Q: The target is cap-specific mRNA (nucleoside-2'-O-)-methyltransferase 1 from Dictyostelium discoideum: IFINRAAVKMANIDKLADLLTPIIPVPGKPRDFIYFGDVCAGPGGFTEYVYWKKTRGGKIKGEEGLDLDDVVKGFGFTIKGQCDWNVEKFSKQIPIHNFVKEYGLDDTGNILKSENIRDFSSKVFYNTNGFGLQLFLADGGINTDGKESLQELMLQQLILCQILTMFETIGRGGNFVCKIFDTFTPFTIGLLYLVYQHFQSFSIVKPFTSRPLNSERYIICKNFL

The starting antibody Fv is: VH: QVQLVQSGAEVKKPGSSVKVSCKASGYDFSEYAMHWVRQAPGQGLEWIGIIRPDFGLTAYNQKFKGRATITADKSTSTAYMELSSLRSEDTAVYYCARERWTYRDSYYGMDSWGQGTLVTVSS VL: QIQLTQSPSSLSASVGDRVTITCSASSSISYMYWYQQKPGKAPKAWIYKASSRQSGVPSRFSGSGSGTDYTLTISSLQPEDFATYYCQQSVSTPNTFGGGTKVEIK

The predicted pose of the binder on its target:
């Protein structure tokens, strides 16, 4: 029915960076096909945008000879509960039947646990025939109500786990988008430097649709080397 | 049957170091952060710092940064707090306390505490 | 650093009395936490997120408040409620506790 606010944010980022055209095509798939991952992003606004864009607003639905598995395929990972995937709120014109929801080895969707990261990575490796992802999205947010003094520590851990998951799943030529906050501790700067070393380009942006007082920023990394 | 069992009382001289251990059992050690809190005799509670055992990420009360070192050993489910350059005002009972650590769920506070370790600093 | 001022610092009350403990923060906070400590024992988590009781906490205990002003109320004091009660914030580093309110039975 309508794109949610996170989907609009993703549209702005994609307009700036051209994230959905693969630099290295997936063997055995049409030229513009991508596998993508979307972690910590329930209820799913980024995923909704990617499917909307790749399916031309759903217009390829019902086109003769087109299979969604030849257009786009996503692998989602987010914590179960209130922030879980809510794909039924997506526009009904957008085909998403091949989207894979993963919750890790313990079925909790908790990216902070290394065994869940490993489980997700193994499933992506198997389902992409070892080619990995052409786009990795990480829009992890935190609930710090009453614990704001520990926000920095929690964000460091969340960013670390998202980056680790990205490195375990991204393919050569893949693009990476990750939410960060403007808290630039030595730990966070060190992580960003490591990421910088593995991509052809690296930038930090504040999407136009973000609230002005919100500290959120996105790193945009293109072409995993 | 969550348990946090701390090491025994210690008597230390000024200028030395102490390392207090906290062995956890009865829960998934990786799902909880470990806090360290101290209480000087007749005084209130003072937060020292916190560790996440999975990756060893820490944060400290700035008062103790440079003197306190918090570590954990996942293989033994044990957290440690080391305090160096001890002074008489460091005489206190030192507690470990766990808190469920998640990025999207509610926080319930420090819901289980160790029995405490008395550290006495005297010449 | 957010300073938490508890009042009173101590009180004596009879079994059955209604007891109110206040905690005032030096700046607005989103949630207050409360701990109970008996002499010679570790603190126990008591109230989380201003008003929610921990498991096993009797219904005579209630927490309320918002912004800078929070209260812990015992509706009918019992002998086992003799303890020191601490409020606690984690909104601004470092985490801080109030000075405590010692509750004594007359």
């Amino acid at each position: 029915i309508f794109i949610n606010r996170a989907a609009v944010k993703m549209a702005n980022i994609d307009k700036l960076a051209d994230l959905l055209t693969p630099i290295i095509p997936v063997p055995g798939k049409p030229r513009d096909f991508i596998y993508f991952g979307d972690v910590c992003a329930g209820p799913g606004g980024f995923t909704e945008y990617v499917y909307w864009k790749k399916t031309r607003g759903g217009k390829i639905k019902g086109e003769e000879g087109l299979d969604l598995d030849d257009v786009v395929k996503g692998f989602g990972f987010t914590i179960k509960g209130q922030c879980d995937w809510n794909v039924e709120k997506f526009s009904k014109q957008i085909p998403i039947h091949n989207f894979v929801k993963e919750y890790g080895l313990d079925d909790t969707g908790n990216i902070l646990k290394s065994e869940n990261i490993r489980d997700f990575s193994s499933k992506v490796f198997y389902n992409t025939n070892g080619f990995g992802l052409q786009l990795f999205l990480a829009d992890g947010g935190i609930n710090t109500d009453g614990k704001e003094s520990l926000q920095e520590l929690m964000l460091q851990q969340l960013i670390l786990c998202q980056i680790l998951t990205m490195f375990e799943t991204i393919g050569r030529g893949g693009n990476f988008v990750c939410k960060i906050f403007d808290t630039f501790t030595p730990f966070t700067i060190g992580l960003l430097y490591l990421v910088y070393q593995h991509f052809q380009s690296f930038s930090i942006v504040k999407p136009f649709t973000s609230r002005p007082l919100n500290s959120e920023r996105y790193i945009i990394c293109k072409n995993f080397l | 049957q969550v348990q946090l069992v701390q090491s025994g009382a210690e008597v230390k001289k000024p200028g030395s170091s102490v390392k207090v251990s906290c062995k956890a059992s009865g829960y998934d050690f990786s799902e909880y952060a470990m806090h360290w809190v101290r209480q000087a005799p007749g005084q209130g509670l003072e937060w020292i710092g916190i560790i996440r055992p999975d990756f060893g990420l820490t944060a400290y009360n700035q008062k103790f940064k440079g003197r306190a070192t918090i570590t954990a050993d996942k293989s033994t489910s044990t957290a440690y707090m080391e305090l160096s350059s001890l002074r008489s005002e460091d005489t206190a009972v030192y507690y470990c306390a766990r808190e469920r650590w998640t990025y999207r769920d509610s926080y319930y506070g420090m819901d289980s505490w160790g029995q405490g370790t008395l550290v006495t600093v005297s010449s | 650093q957010i300073q938490l001022t508890q009042s009173p610092s101590s009180l004596s009350a009879s079994v059955g009395d209604r007891v109110t403990i206040t905690c005032s923060a030096s700046s607005s906070i989103s949630y207050m936490y409360w701990y109970q400590q008996k002499p010679g024992k570790a603190p126990k988590a008591w109230i989380y997120k201003a008003s929610s009781r921990q498991s096993g906490v009797p219904s005579r205990f209630s927490g309320s408040g918002s912004g800078t002003d929070y209260t812990l109320t015992i509706s009918s004091l019992q002998p086992e409620d003799f303890a020191t009660y601490y409020c606690q914030q984690s909104v601004s580093t470092p985490n801080t506790f109030g000075g405590g309110t010692k509750v004594e039975i007359k």

A: All structures and binding effects discussed here, however plausible, are computed rather than measured.

Q: Numbering each chain sequentially, should heavy Glu31Leu bind worse than the start?

A: No, it is predicted to bind about the same, so the start remains the current lead. In CDR-H1, Glu31 forms a salt bridge with target Lys113 but lies near the like-charged target Asp106. Leucine only grazes target Asn110 and Lys113. Losing an attraction and a repulsion together may even out.

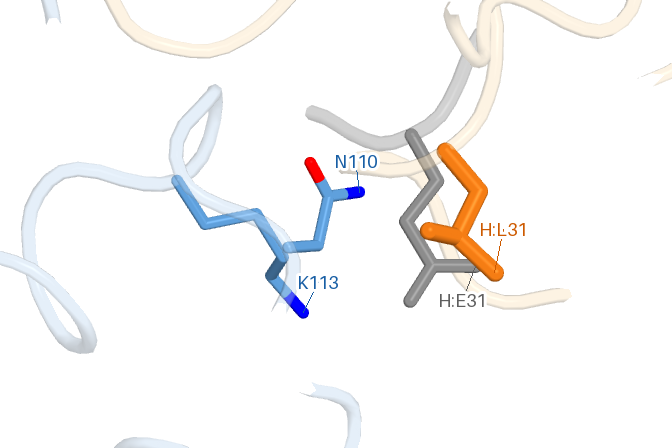
Heavy Glu31Leu, with the old side chain gray, the new one orange, and target Asn110 and Lys113 blue. The close-ups each come from a single predicted structure, whose polar contacts are dashed; only those that persist from model to model count as bonds in the text.

Q: Would heavy Phe55Tyr make the binder better?

A: Probably not; predicted binding looks unchanged, and phenylalanine stays. This CDR-H2 ring rests against Leu160, Cys161 and Leu164 on a target helix. Tyrosine keeps those contacts and adds target Ser114 and Ile117, so either aromatic ring seems to serve.

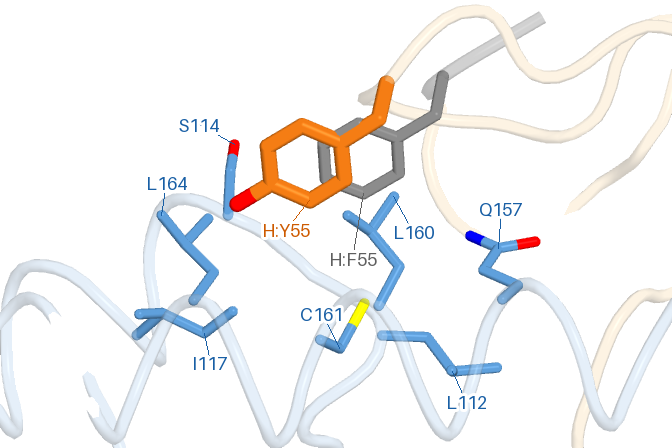
Heavy Phe55Tyr with target Ser114, Ile117, Leu160, Cys161 and Leu164.

Q: Which way does affinity move with heavy Glu31Ala?

A: Nowhere much, by prediction, so the current lead stands. Alanine gives up the salt bridge and merely brushes target Lys113, while heavy Ser30 and Asp54 settle against that lysine. These contacts, or relief from target Asp106, may compensate.

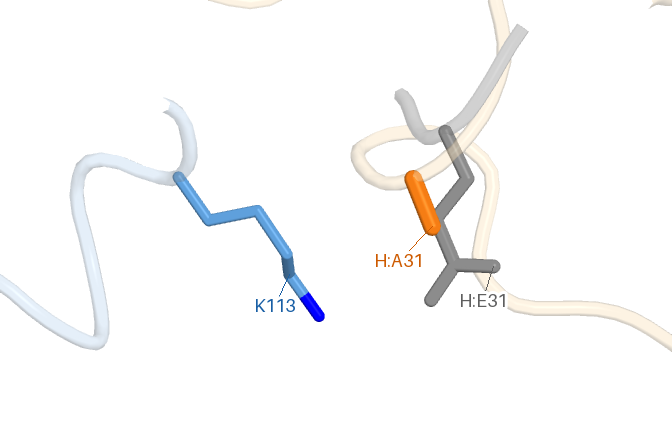
Heavy Glu31Ala with target Lys113.

Q: What happens to binding with heavy Glu31Asp?

A: Predicted binding increases, and this becomes the current lead. Aspartate keeps the salt bridge to target Lys113 without glutamate's packing, and still sits near target Asp106. Heavy Arg52 also loses its hydrogen bond to target Gln157. The shorter side chain may be less costly to hold in place, but the contacts don't explain the gain.

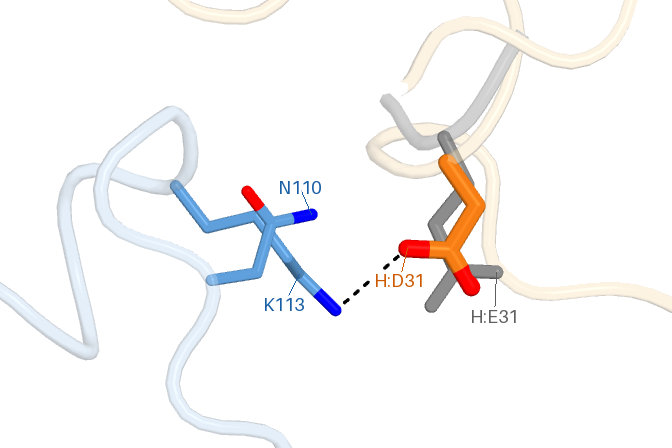
Heavy Glu31Asp with target Asn110 and Lys113.

Q: Is it true that light Asn95Ile would leave binding unaffected?

A: Yes, essentially, in the prediction, and it is not kept. In CDR-L3, Asn95 hydrogen-bonds to target Ser149, whereas isoleucine only skims target Ser149 and Leu150. Meanwhile target Lys147 trades its salt bridge with heavy Glu99 for a hydrogen bond to the backbone of heavy Thr102. The asparagine's bond appears dispensable.

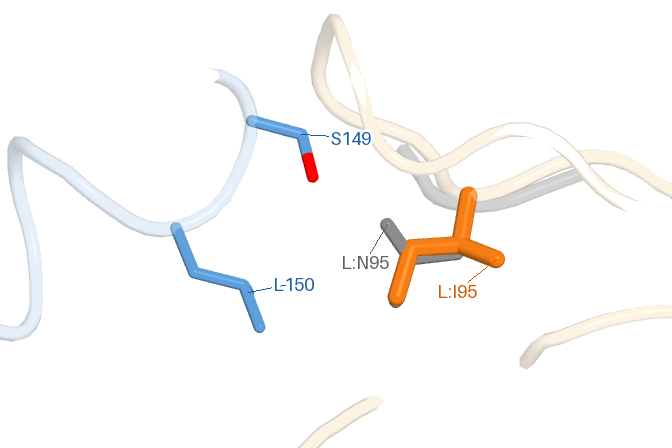
Light Asn95Ile with target Ser149 and Leu150.

Q: Should heavy Asp31Arg bind worse than the current lead?

A: Yes, it is predicted to be far worse, so aspartate stays. The antibody can no longer be placed reliably on the target, leaving no new contacts to read. Since uncharged residues were tolerated here, the likely trouble is a long, positive side chain facing target Lys113.

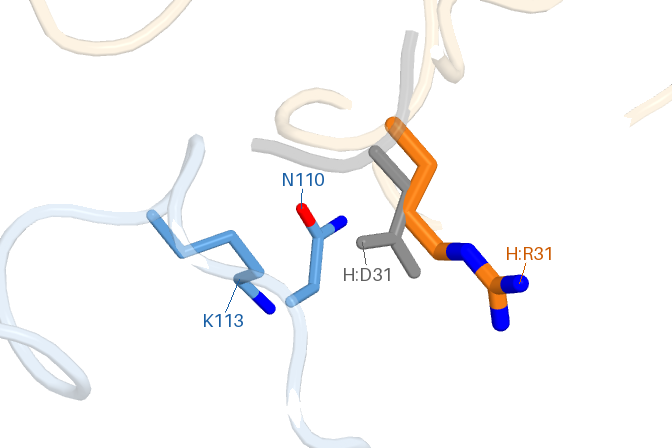
Heavy Asp31Arg with target Asn110 and Lys113.

Q: Would heavy Trp101Val improve the binder?

A: Probably not; modelled binding looks worse, and tryptophan is retained. From CDR-H3, it covers target Leu150, Leu153 and Met154 and hydrogen-bonds to target Gln157. Valine makes no lasting contact, presumably being too short to reach this hydrophobic patch. New contacts from heavy Arg52 and Leu57 apparently cannot make up for it.

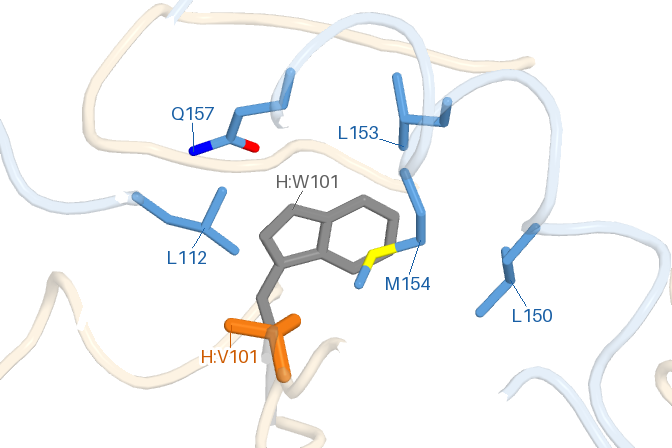
Heavy Trp101Val with target Leu150, Leu153, Met154 and Gln157.

Q: In which direction does light Asn95Leu move affinity?

A: Upward, by prediction, and it joins heavy Asp31 in the current lead. Leucine exchanges the hydrogen bond to target Ser149 for a faint touch, while heavy Arg52 gains a hydrogen bond to target Gln156. Isoleucine brought no benefit, so shape may matter beyond hydrophobicity, though such sparse contacts leave the cause unclear.

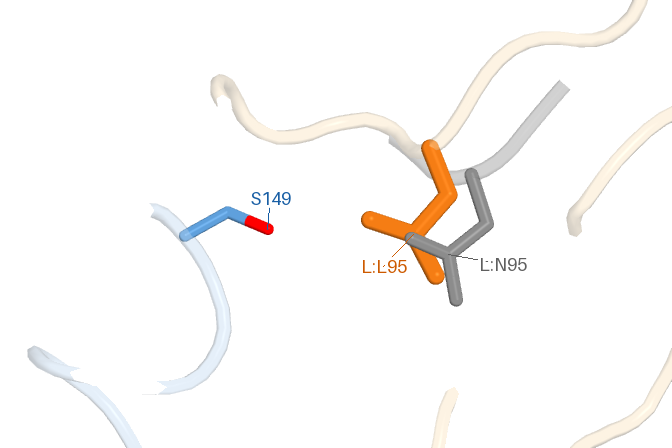
Light Asn95Leu with target Ser149.

Q: Suppose the next step is heavy Arg52Met + heavy Tyr103Ser. What happens to binding?

A: It is expected to stay put, and the pair is not adopted. In CDR-H2, methionine drops arginine's hydrogen bonds to target Gln156 and the Leu153 backbone, and lies against target Leu153 and Gln157. In CDR-H3, serine preserves the backbone hydrogen bond to target Asn143 but loses tyrosine's packing in a target pocket that includes Cys40, Ile79, Ile111, Leu112 and Leu158. This step alone cannot separate two neutral replacements from two that cancel.

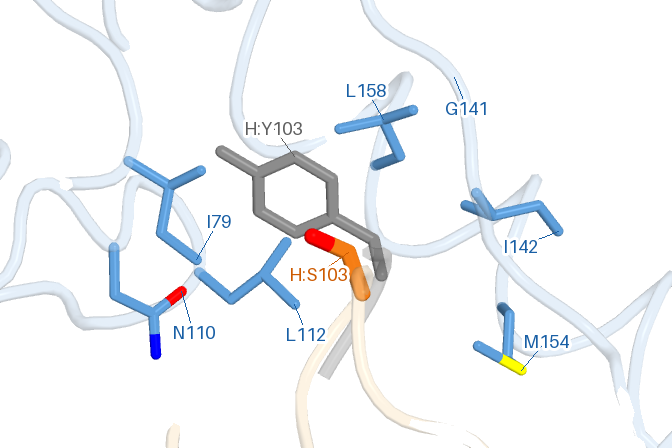
Heavy Tyr103Ser with target Ile79, Leu112, Ile142, Met154 and Leu158.

Q: Would heavy Phe55Tyr + heavy Ala59Ile leave binding unaffected?

A: No, predicted binding drops sharply, and neither is kept. Beforehand, heavy Phe55 touches target Ser114, Leu160, Cys161 and Leu164, and heavy Ala59, also in CDR-H2, touches target Leu153. Afterward, no dependable bound arrangement emerges. Tyrosine alone was tolerated in the starting design, so crowding by isoleucine is plausible, but the combination could also be responsible.

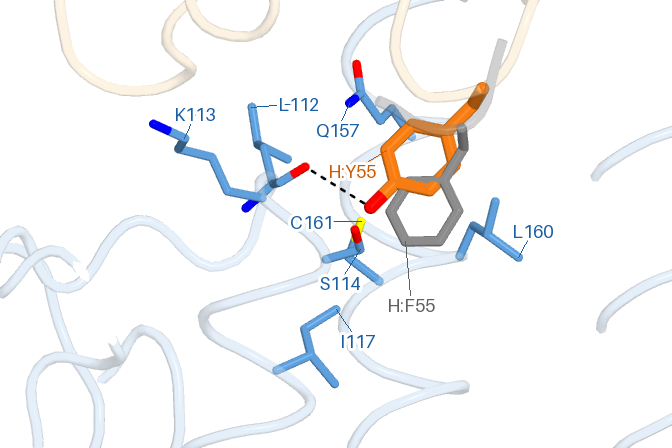
Heavy Phe55Tyr with target Ser114, Ile117, Leu160 and Cys161.

Q: Should heavy Arg52Met alone bind worse than the current lead?

A: No, it is predicted to bind better, and it is carried forward. Methionine again replaces arginine's hydrogen bonds with packing against target Leu153 and Gln157. Heavy Ile50 and Leu57 also gain contact with target Leu150 and Gln156, respectively. A flexible, uncharged side chain seems to suit this largely hydrophobic helix face. By comparison, heavy Tyr103Ser appears to have cancelled this benefit in the earlier pair.

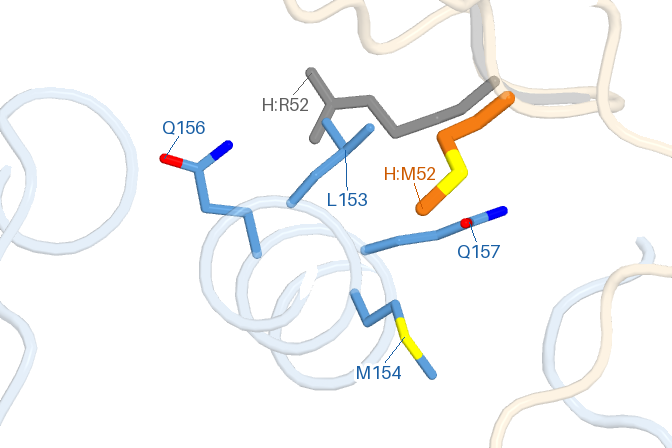
Heavy Arg52Met with target Leu153, Met154, Gln156 and Gln157.

Q: Would heavy Pro53Phe make the binder better?

A: Probably not; computed binding looks unchanged, so proline stays. Either residue hydrogen-bonds to target Gln157 through the CDR-H2 backbone, and the phenyl ring adds no contact, which probably explains the indifference.

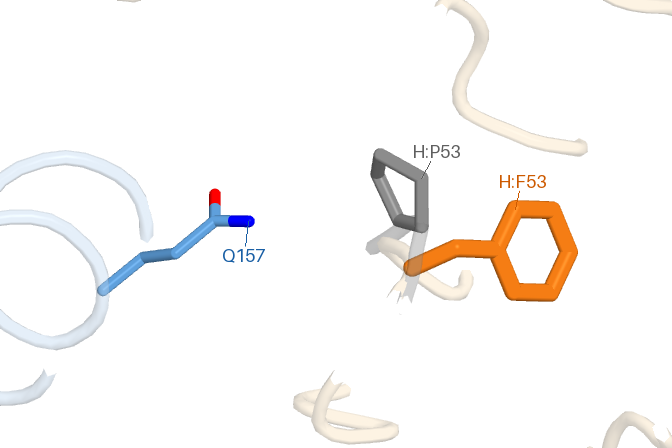
Heavy Pro53Phe with target Gln157.

Q: Where does affinity go with heavy Phe55Thr?

A: Downward in the prediction, and the current lead holds. Threonine touches target Gln157 and Leu160 but loses the ring's contacts with target Ser114, Cys161 and Leu164. Together with the tolerance for tyrosine alone, this suggests the patch needs a broad side chain to cover it.

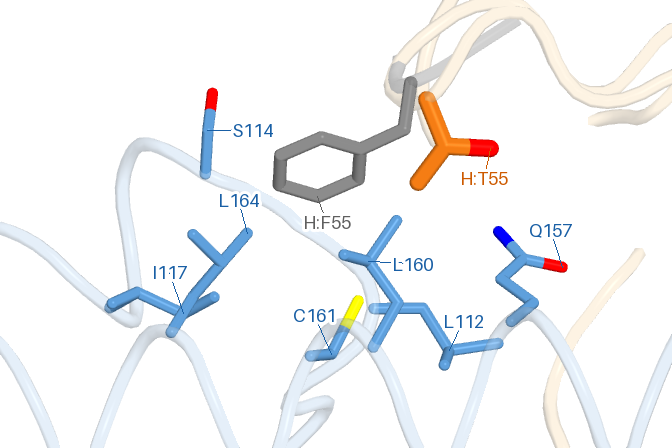
Heavy Phe55Thr with target Ser114, Gln157, Leu160, Cys161 and Leu164.

Q: What happens if light Ser90Arg is introduced?

A: Predicted binding stays about level, so serine remains in CDR-L3. Arginine gains a salt bridge with target Glu148 and keeps the backbone bonds to target Ser149. It loses serine's packing on target Lys147, backbone bond to Glu148 and side-chain bond to Ser149, and CDR-H3 sheds some contacts with the same target loop. Gains and losses seem to balance.

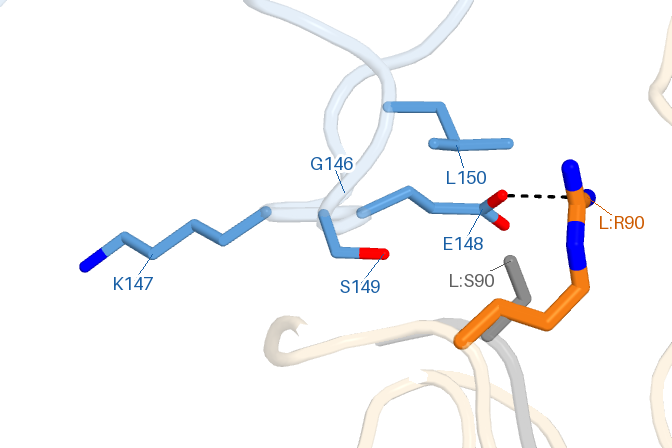
Light Ser90Arg with target Lys147, Glu148 and Ser149.

Q: Which design ranks highest overall?

A: The one carrying heavy Glu31Asp + heavy Arg52Met + light Asn95Leu, which is predicted to bind far better than the start, with a confidently modelled interface: VH: QVQLVQSGAEVKKPGSSVKVSCKASGYDFSDYAMHWVRQAPGQGLEWIGIIMPDFGLTAYNQKFKGRATITADKSTSTAYMELSSLRSEDTAVYYCARERWTYRDSYYGMDSWGQGTLVTVSS VL: QIQLTQSPSSLSASVGDRVTITCSASSSISYMYWYQQKPGKAPKAWIYKASSRQSGVPSRFSGSGSGTDYTLTISSLQPEDFATYYCQQSVSTPLTFGGGTKVEIK

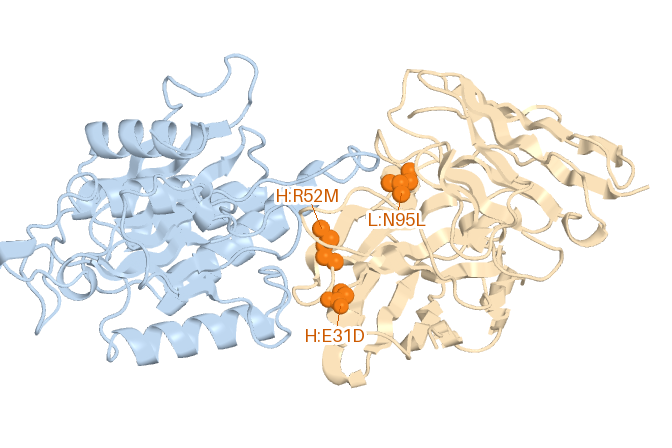
The whole final complex, with the target pale blue, the binder pale orange and the side chains that differ from the start as orange spheres.

Q: What does this target want from a binder?

A: The predictions favor large aromatic side chains on its hydrophobic surfaces: heavy Trp101 against target Leu150 and Met154, heavy Phe55 against target Leu160, Cys161 and Leu164, and heavy Tyr103 in the pocket around target Ile79 and Leu112. They prefer methionine to arginine at heavy 52, and leucine to asparagine or isoleucine at light 95, which rests on target Leu150 in the final model.

Around that core, they favor aspartate at heavy 31, facing target Lys113. CDR-H3 and the light chain hold the target loop from Asn143 to Ser149, largely through hydrogen bonds and salt bridges. The predictions argue against arginine at heavy 31, small replacements at heavy 55, 101 or 103, and pairing heavy Phe55Tyr with heavy Ala59Ile.